# Shaping a nanobody interface against a DUF3793 domain-containing protein

The target is a DUF3793 domain-containing protein, with this sequence: MSEEMLVCHCSPTLAGLKTGSLFSCPYSSQKMIIKEIREFNQKLTQKGIRIIPVRISDKRMLVYVYRPEKLKEDFSDEKTQIILKCKGYDCTNLSQCICRLIQKLQSDPDFPHEIGLFLGYPAEDVKGFIENKAACSKCSGCWKVYGDEQAARILFKKYKKCTEIYCRRWKSGVAVEQLTITI

The binder is a nanobody (VHH), which begins as: QVQLVETGGGLVQAGGSLRLSCVASGGLSDEVRMGWFRQAPGKERDFVAGILLNYGNTYYQDSVKGRFTISRDNAKNTVYLQMNSLKPEDTAVYYCKASQMHLGPDFRIEDVWGRGTLVTVSS

Backbone model:
Amino acid sequence: MSEEMLVCHCSPTLAGLKTGSLFSCPYSSQKMIIKEIREFNQKLTQKGIRIIPVRISDKRMLVYVYRPEKLKEDFSDEKTQIILKCKGYDCTNLSQCICRLIQKLQSDPDFPHEIGLFLGYPAEDVKGFIENKAACSKCSGCWKVYGDEQAARILFKKYKKCTEIYCRRWKSGVAVEQLTITI
Amino acid sequence: QVQLVETGGGLVQAGGSLRLSCVASGGLSDEVRMGWFRQAPGKERDFVAGILLNYGNTYYQDSVKGRFTISRDNAKNTVYLQMNSLKPEDTAVYYCKASQMHLGPDFRIEDVWGRGTLVTVSS
């Protein structure tokens, strides 16, 4: 796992714009990638970032990069708590929520759609997608916005622009620690 | 957009075998779960078997374990369901489903269903 992968996949989270990011990371040695993750955590934890593997498979790892304080704030929202409780999470225990998500990512036949709450997406949009999927099992699906569609488009565009700027700055020699916003 | 096409359905005697195929066309992400669901007449659509496409993990409903095998050919973006020791209770329309996570700044989950293929198991 490299600085480039963090910058290219997680810049909105590093910039403090987003609660969390997921990316898939190929590896040849599990011991080496775990060591690399530990080293990045040593550099970035004081800035409010945590990096954990959430699914380990042969040759690939799904990595979750997030801001624990921002996730805690997001999970204090009443609408978010309702969704989480319905999906079997204990909202008072952030570590238990993450462990439950890991179990679902490893063992459930479908992806847990509530994962958007761990990434910082609005509860209304996550709820709407969950409800639409359950009611429309025959429909082709993308993430559907049930709130303001134009606001969601602006948000996605902001994330893409942040990534472009961060990748350009990294390529010009700015270290990931310098790109990462504290708190 | 991803599209799914099922083939291999038909009429078969009890105790026989069929092989279903599901071909995915369009762009697939690195995080794709594909699987088979079935809907018997007058019943709800039930999970049958699934596979995490790039990882190979497989999942089965208890009633089909040991009789059905899900497999993949990633070069062809194809998932197979080998159905052995078929019973009249296996009669249903079989649907392929793909669920994928698109990772990155514009994260999304996309679910797609095929049109289905009829499997009839005569006694």

The site on the target includes a strand surface bearing L22, F23, S24, R55 and L62, a neighbouring loop around S57, and a stretch of helix and loop from L105 to Y121. Residues are numbered sequentially along each chain, not by an antibody scheme. All structures and outcomes here come from computation, and none has been checked by experiment.

Each candidate is built from the reference, the best design so far, and compared with it. Changes are always made in the binder.

## CDR1, CDR2 and the target's R55 region

The first candidate combines L52F and Y59F in CDR2. The binder's L52 rests against target R55 and F111, while its Y59 lies on target S107 and hydrogen-bonds to the backbone of Q106. The pair is predicted to be harmless, and the starting design remains the reference. F52 only grazes the target, and F59 keeps the S107 contact without the hydrogen bond. That bond may be dispensable, although the two changes could offset each other.

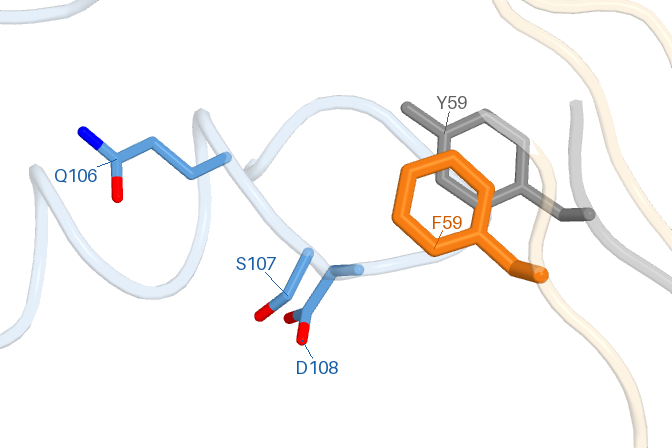
Y59F beside target Q106, S107 and D108, with the old side chain in gray, the new one in orange and the target's residues in blue. Only one of the repeated predictions is pictured each time, with dashes for its possible hydrogen bonds; the text follows the consensus of the predictions, so the two can differ.

E31G removes a CDR1 side chain that forms a salt bridge with target R55. The predicted effect is strongly negative, and the complex can no longer be modelled with confidence. Glycine offers the arginine no partner and may also loosen the loop.

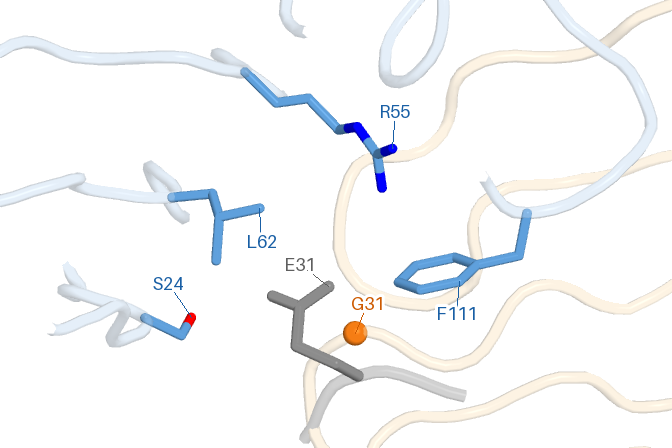
E31G with target S24, R55, L62 and F111.

Next, L52T shortens the leucine against target R55 and F111, while D106W enlarges a CDR3 residue that just brushes target Y121 and F156. Together they are predicted to be harmful. With no reliable model of the complex, neither change can be singled out.

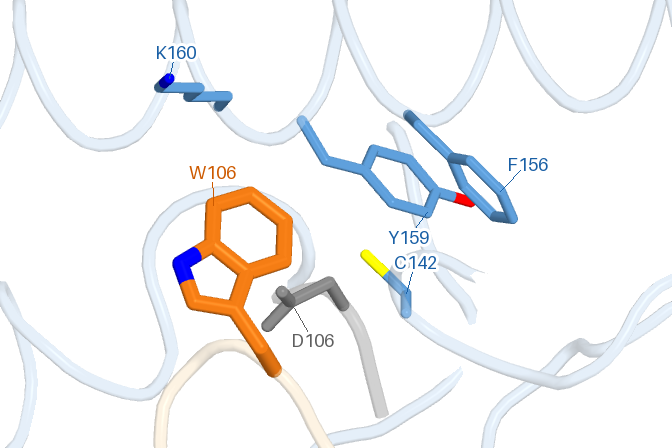
D106W with target C142, F156, Y159 and K160.

L52D replaces the same leucine, on its own, with an acid. This is predicted to be helpful, and the candidate becomes the reference. D52 forms a salt bridge with target R55, joining the binder's E31. The likely lesson is that this arginine is better met by an opposite charge than by nonpolar contact alone.

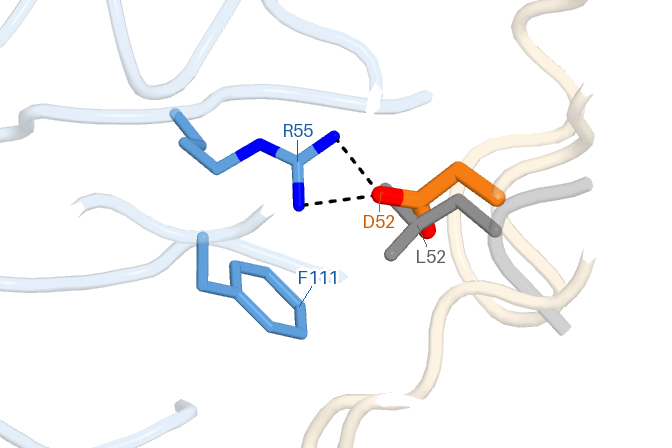
L52D with target R55 and F111.

N54E alters a CDR2 residue at the fringe of target S57 and R60. The predicted effect is neutral, so the reference stands. E54 settles against R60 but forms no salt bridge, despite their opposite charges.

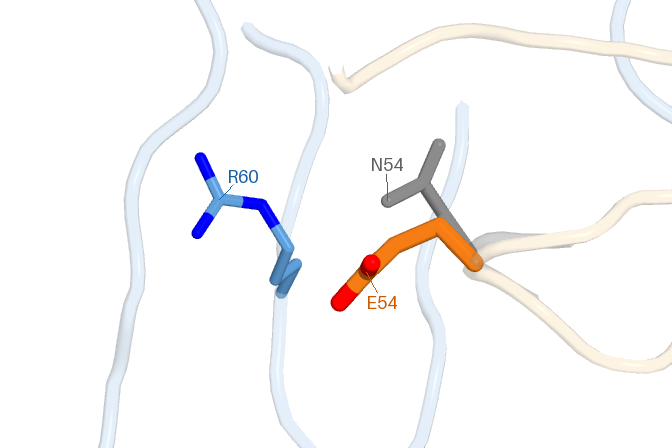
N54E beside target R60.

Another candidate pairs N54Q, at that same fringe, with D106S, where the aspartate now skims only target F156. These changes are predicted to be harmless and are not kept. Both new side chains remain peripheral, and although the binder's F107 gains a backbone hydrogen bond to target Y121, no overall benefit follows.

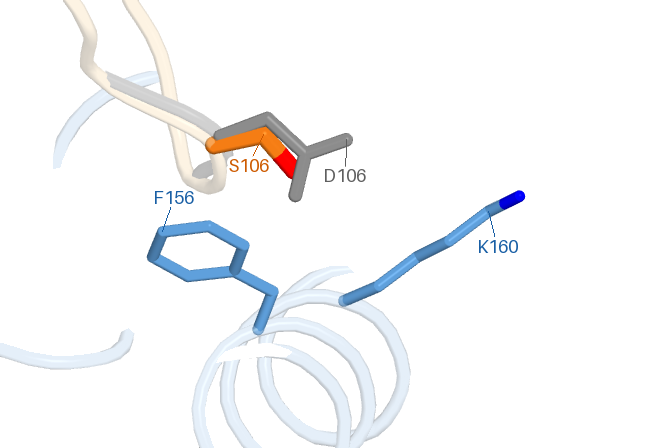
D106S with target F156 and K160.

E31Q and K97R alter two salt bridges: binder E31 pairs with target R55 and also touches L62, while binder K97 pairs with target D110. The prediction is essentially unchanged, as is the reference. Q31 hydrogen-bonds to R55, and R97 preserves the bridge to D110. Set beside the glycine result, this suggests that position 31 needs a polar side chain reaching R55 but can spare the charge, at least with D52 present.

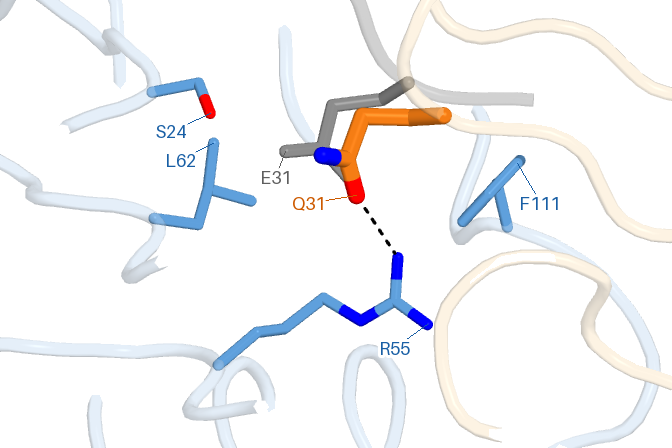
E31Q with target S24, R55, L62 and F111.

## CDR3 and CDR2 along the strands and loops

L103T shrinks a CDR3 leucine that lies across target L22, F23, S24 and L62. It is predicted to be harmless and is not carried forward. T103 retains L22 and F23 and hydrogen-bonds to the backbone of S24. Nearby, the binder's G104 makes a backbone hydrogen bond with target L22, and its M101 takes up contact with L62. These gains plausibly balance the smaller nonpolar surface.

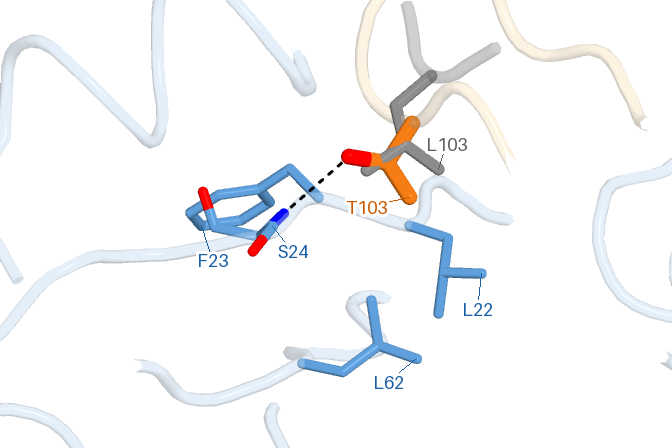
L103T with target L22, F23, S24 and L62.

N54E returns, now with S99Q in CDR3. In the reference, N54 is still marginal to target S57 and R60, and S99 touches target F111. The predicted effect is strongly positive, and both changes enter the reference. E54 hydrogen-bonds to target S57 and lies against K59 and R60, though it also approaches the like-charged D58. Q99 contacts target D110 and F111 and hydrogen-bonds to the F111 backbone, which its longer side chain can presumably reach more easily. Since N54E alone was neutral, the gain appears to need S99Q, but whether Q99 would suffice without E54 is unknown.

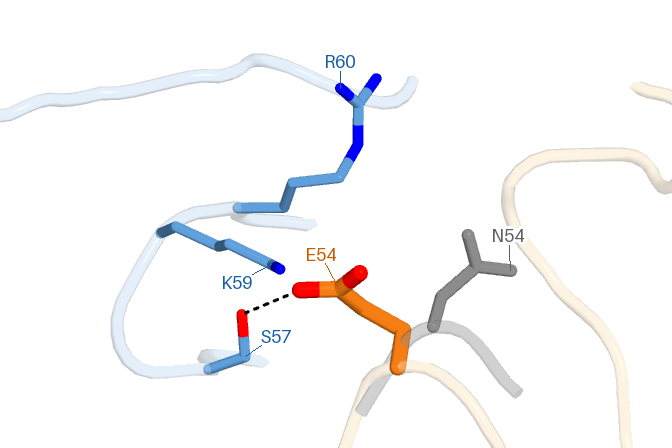
N54E with target S57, K59 and R60.

Y55W enlarges the CDR2 ring that sits on target R55, I56 and S57. The change is predicted to be very harmful. Tryptophan spreads onto target R60, M61 and L62, but the binder loses D30's contact with R60, E31's contact with L62 and E54's hydrogen bond to S57. The larger ring probably crowds out its neighbours, so touching more of the target need not improve a design.

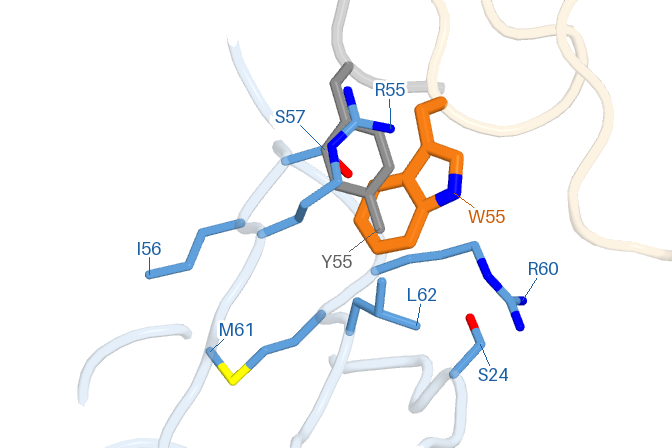
Y55W with target S24, R55, I56, S57, R60, M61 and L62.

L103M revisits the leucine on target L22, F23, S24 and L62. Here the predicted effect is negative. Methionine keeps the nonpolar partners but leaves S24. A flexible, unbranched chain may suit this surface less well than leucine or threonine, though threonine was tried in an earlier reference.

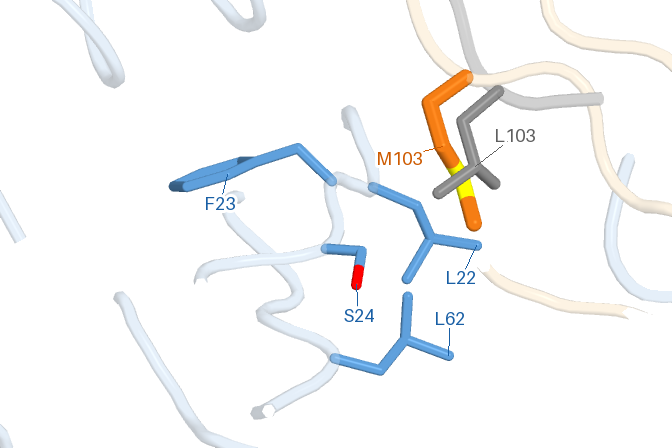
L103M with target L22, F23, S24 and L62.

## The rim and the target's L105–Y121 stretch

E110H replaces a CDR3 glutamate that by now makes only glancing contact with target G141. It is predicted to be harmful. Histidine is just as peripheral, near target F129, and the binder's E54 loses contact with target K59. These small differences do not readily explain the result.

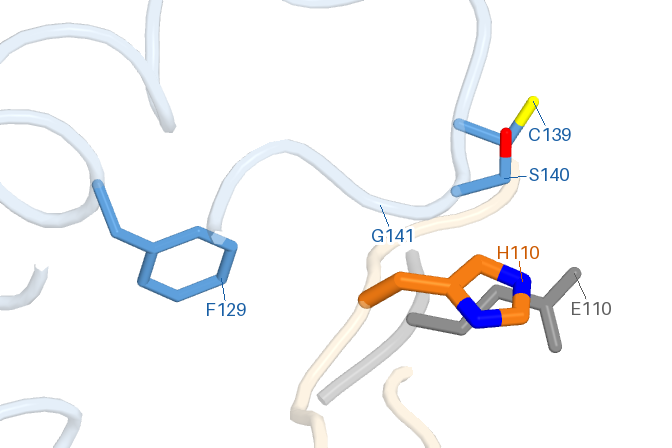
E110H with target F129, C139, S140 and G141.

In Y59K, the binder gives up a tyrosine that now covers target S107, D108 and P109 and hydrogen-bonds to the Q106 backbone. A large negative effect is predicted. The lysine touches only P109 and forms no salt bridge with the nearby D108. Because phenylalanine was tolerated in the first candidate, the flat ring probably matters more than its hydroxyl.

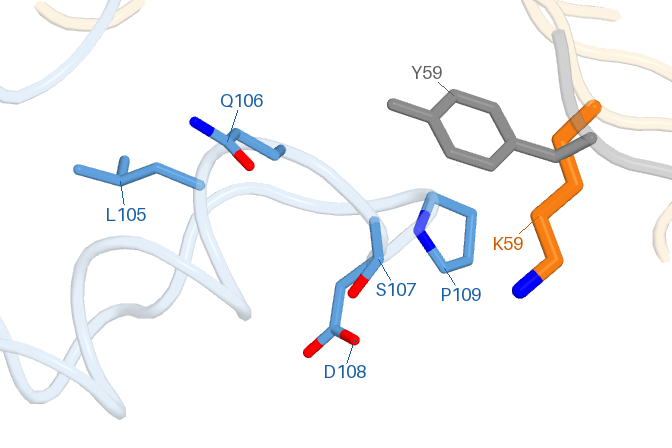
Y59K with target L105, Q106, S107, D108 and P109.

V32F adds bulk at a CDR1 position that scarcely reaches target F111. This is predicted to be very harmful. The phenylalanine finds no stable contact with the target, so the interface offers little explanation. The ring may instead disturb CDR1 between the binder's E31 and R33.

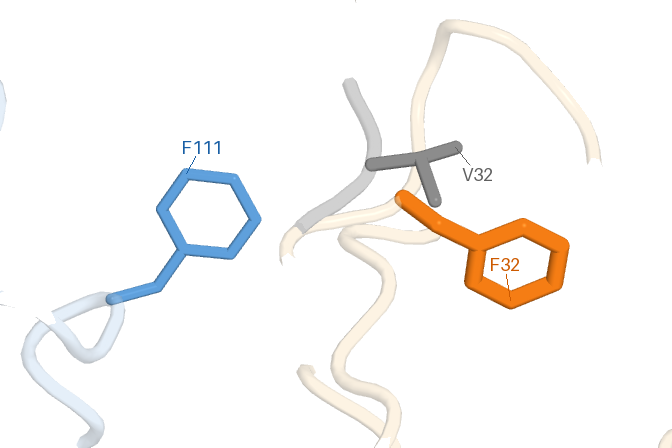
V32F beside target F111.

R33K keeps the charge of a CDR1 residue that touches target F111, hydrogen-bonds to the backbones of L105, D108 and D110, and sits close to the like-charged R55. The change is predicted to be helpful and joins the reference. Lysine retains the bonds to L105 and D108, loses the one to D110, and lies against P109, D110 and F111. The binder's Y59 also settles onto target Q106. The positive charge is still near R55, so the likelier explanation is that a compact amino group fits this turn of backbone better than arginine's broad tip.

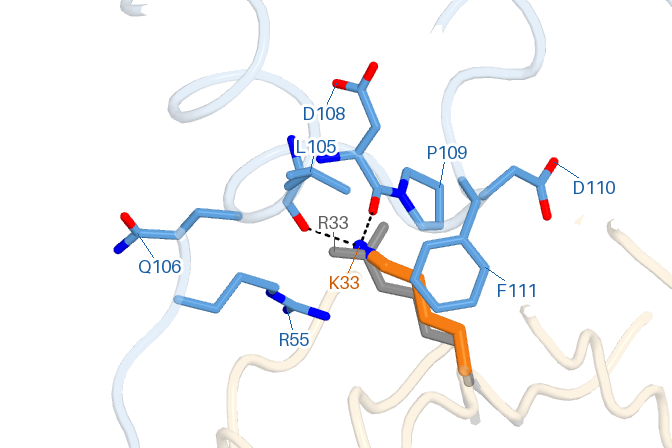
R33K with target R55, L105, Q106, D108, P109, D110 and F111.

L103H and F107L change two nonpolar CDR3 contacts together: L103 on target L22, F23, S24 and L62, and F107 on target I115, L119 and Y121. Their combined predicted effect is negative. H103 keeps the same neighbours but is more polar. L107 loses I115, although its backbone hydrogen-bonds to Y121. Either change could weaken the hydrophobic fit, and their effects cannot be separated.

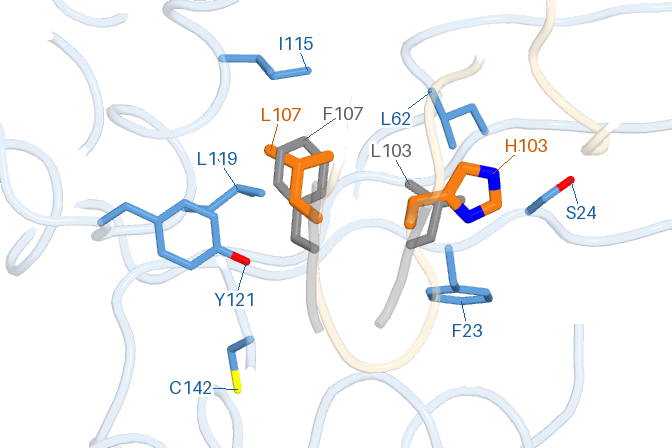
F107L and L103H with target F23, S24, L62, I115, L119, Y121 and C142.

## The assembled interface

The best design carries R33K, L52D, N54E and S99Q. It is predicted to be far better than the starting nanobody, and its interface is modelled with confidence.

Its sequence is: QVQLVETGGGLVQAGGSLRLSCVASGGLSDEVKMGWFRQAPGKERDFVAGIDLEYGNTYYQDSVKGRFTISRDNAKNTVYLQMNSLKPEDTAVYYCKAQQMHLGPDFRIEDVWGRGTLVTVSS

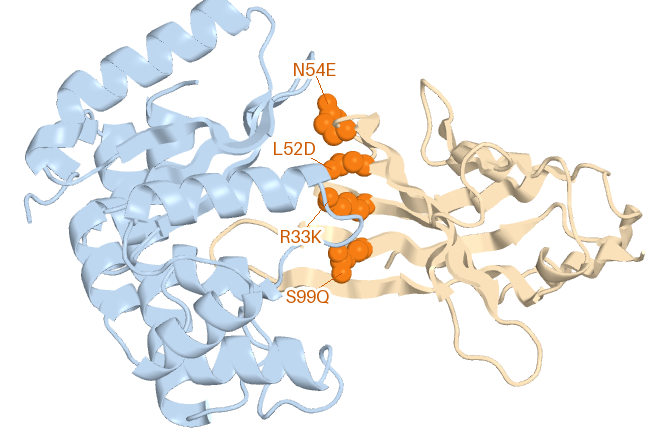
The whole final complex, with the target in pale blue, the binder in pale orange and the side chains that differ from the start as orange spheres.

Around target R55, the predictions favor an aspartate at binder position 52 and a polar partner, glutamate or glutamine, at 31. Along the target's L105–F111 segment, they favor side chains that hydrogen-bond to backbone: lysine at 33 and glutamine at 99, the latter supported only together with E54 at the target's S57 loop. They also favor an aromatic ring at binder position 59, and accept either lysine or arginine at 97, opposite target D110.

On the nonpolar surfaces, the models support leucine or threonine at binder position 103, against target L22 and F23. F107 on target I115, L119 and Y121 is worth retaining, though it was never varied alone. The changes to avoid, according to the predictions, are glycine at 31, larger side chains such as phenylalanine at 32 or tryptophan at 55, lysine at 59, methionine at 103 and histidine at 110.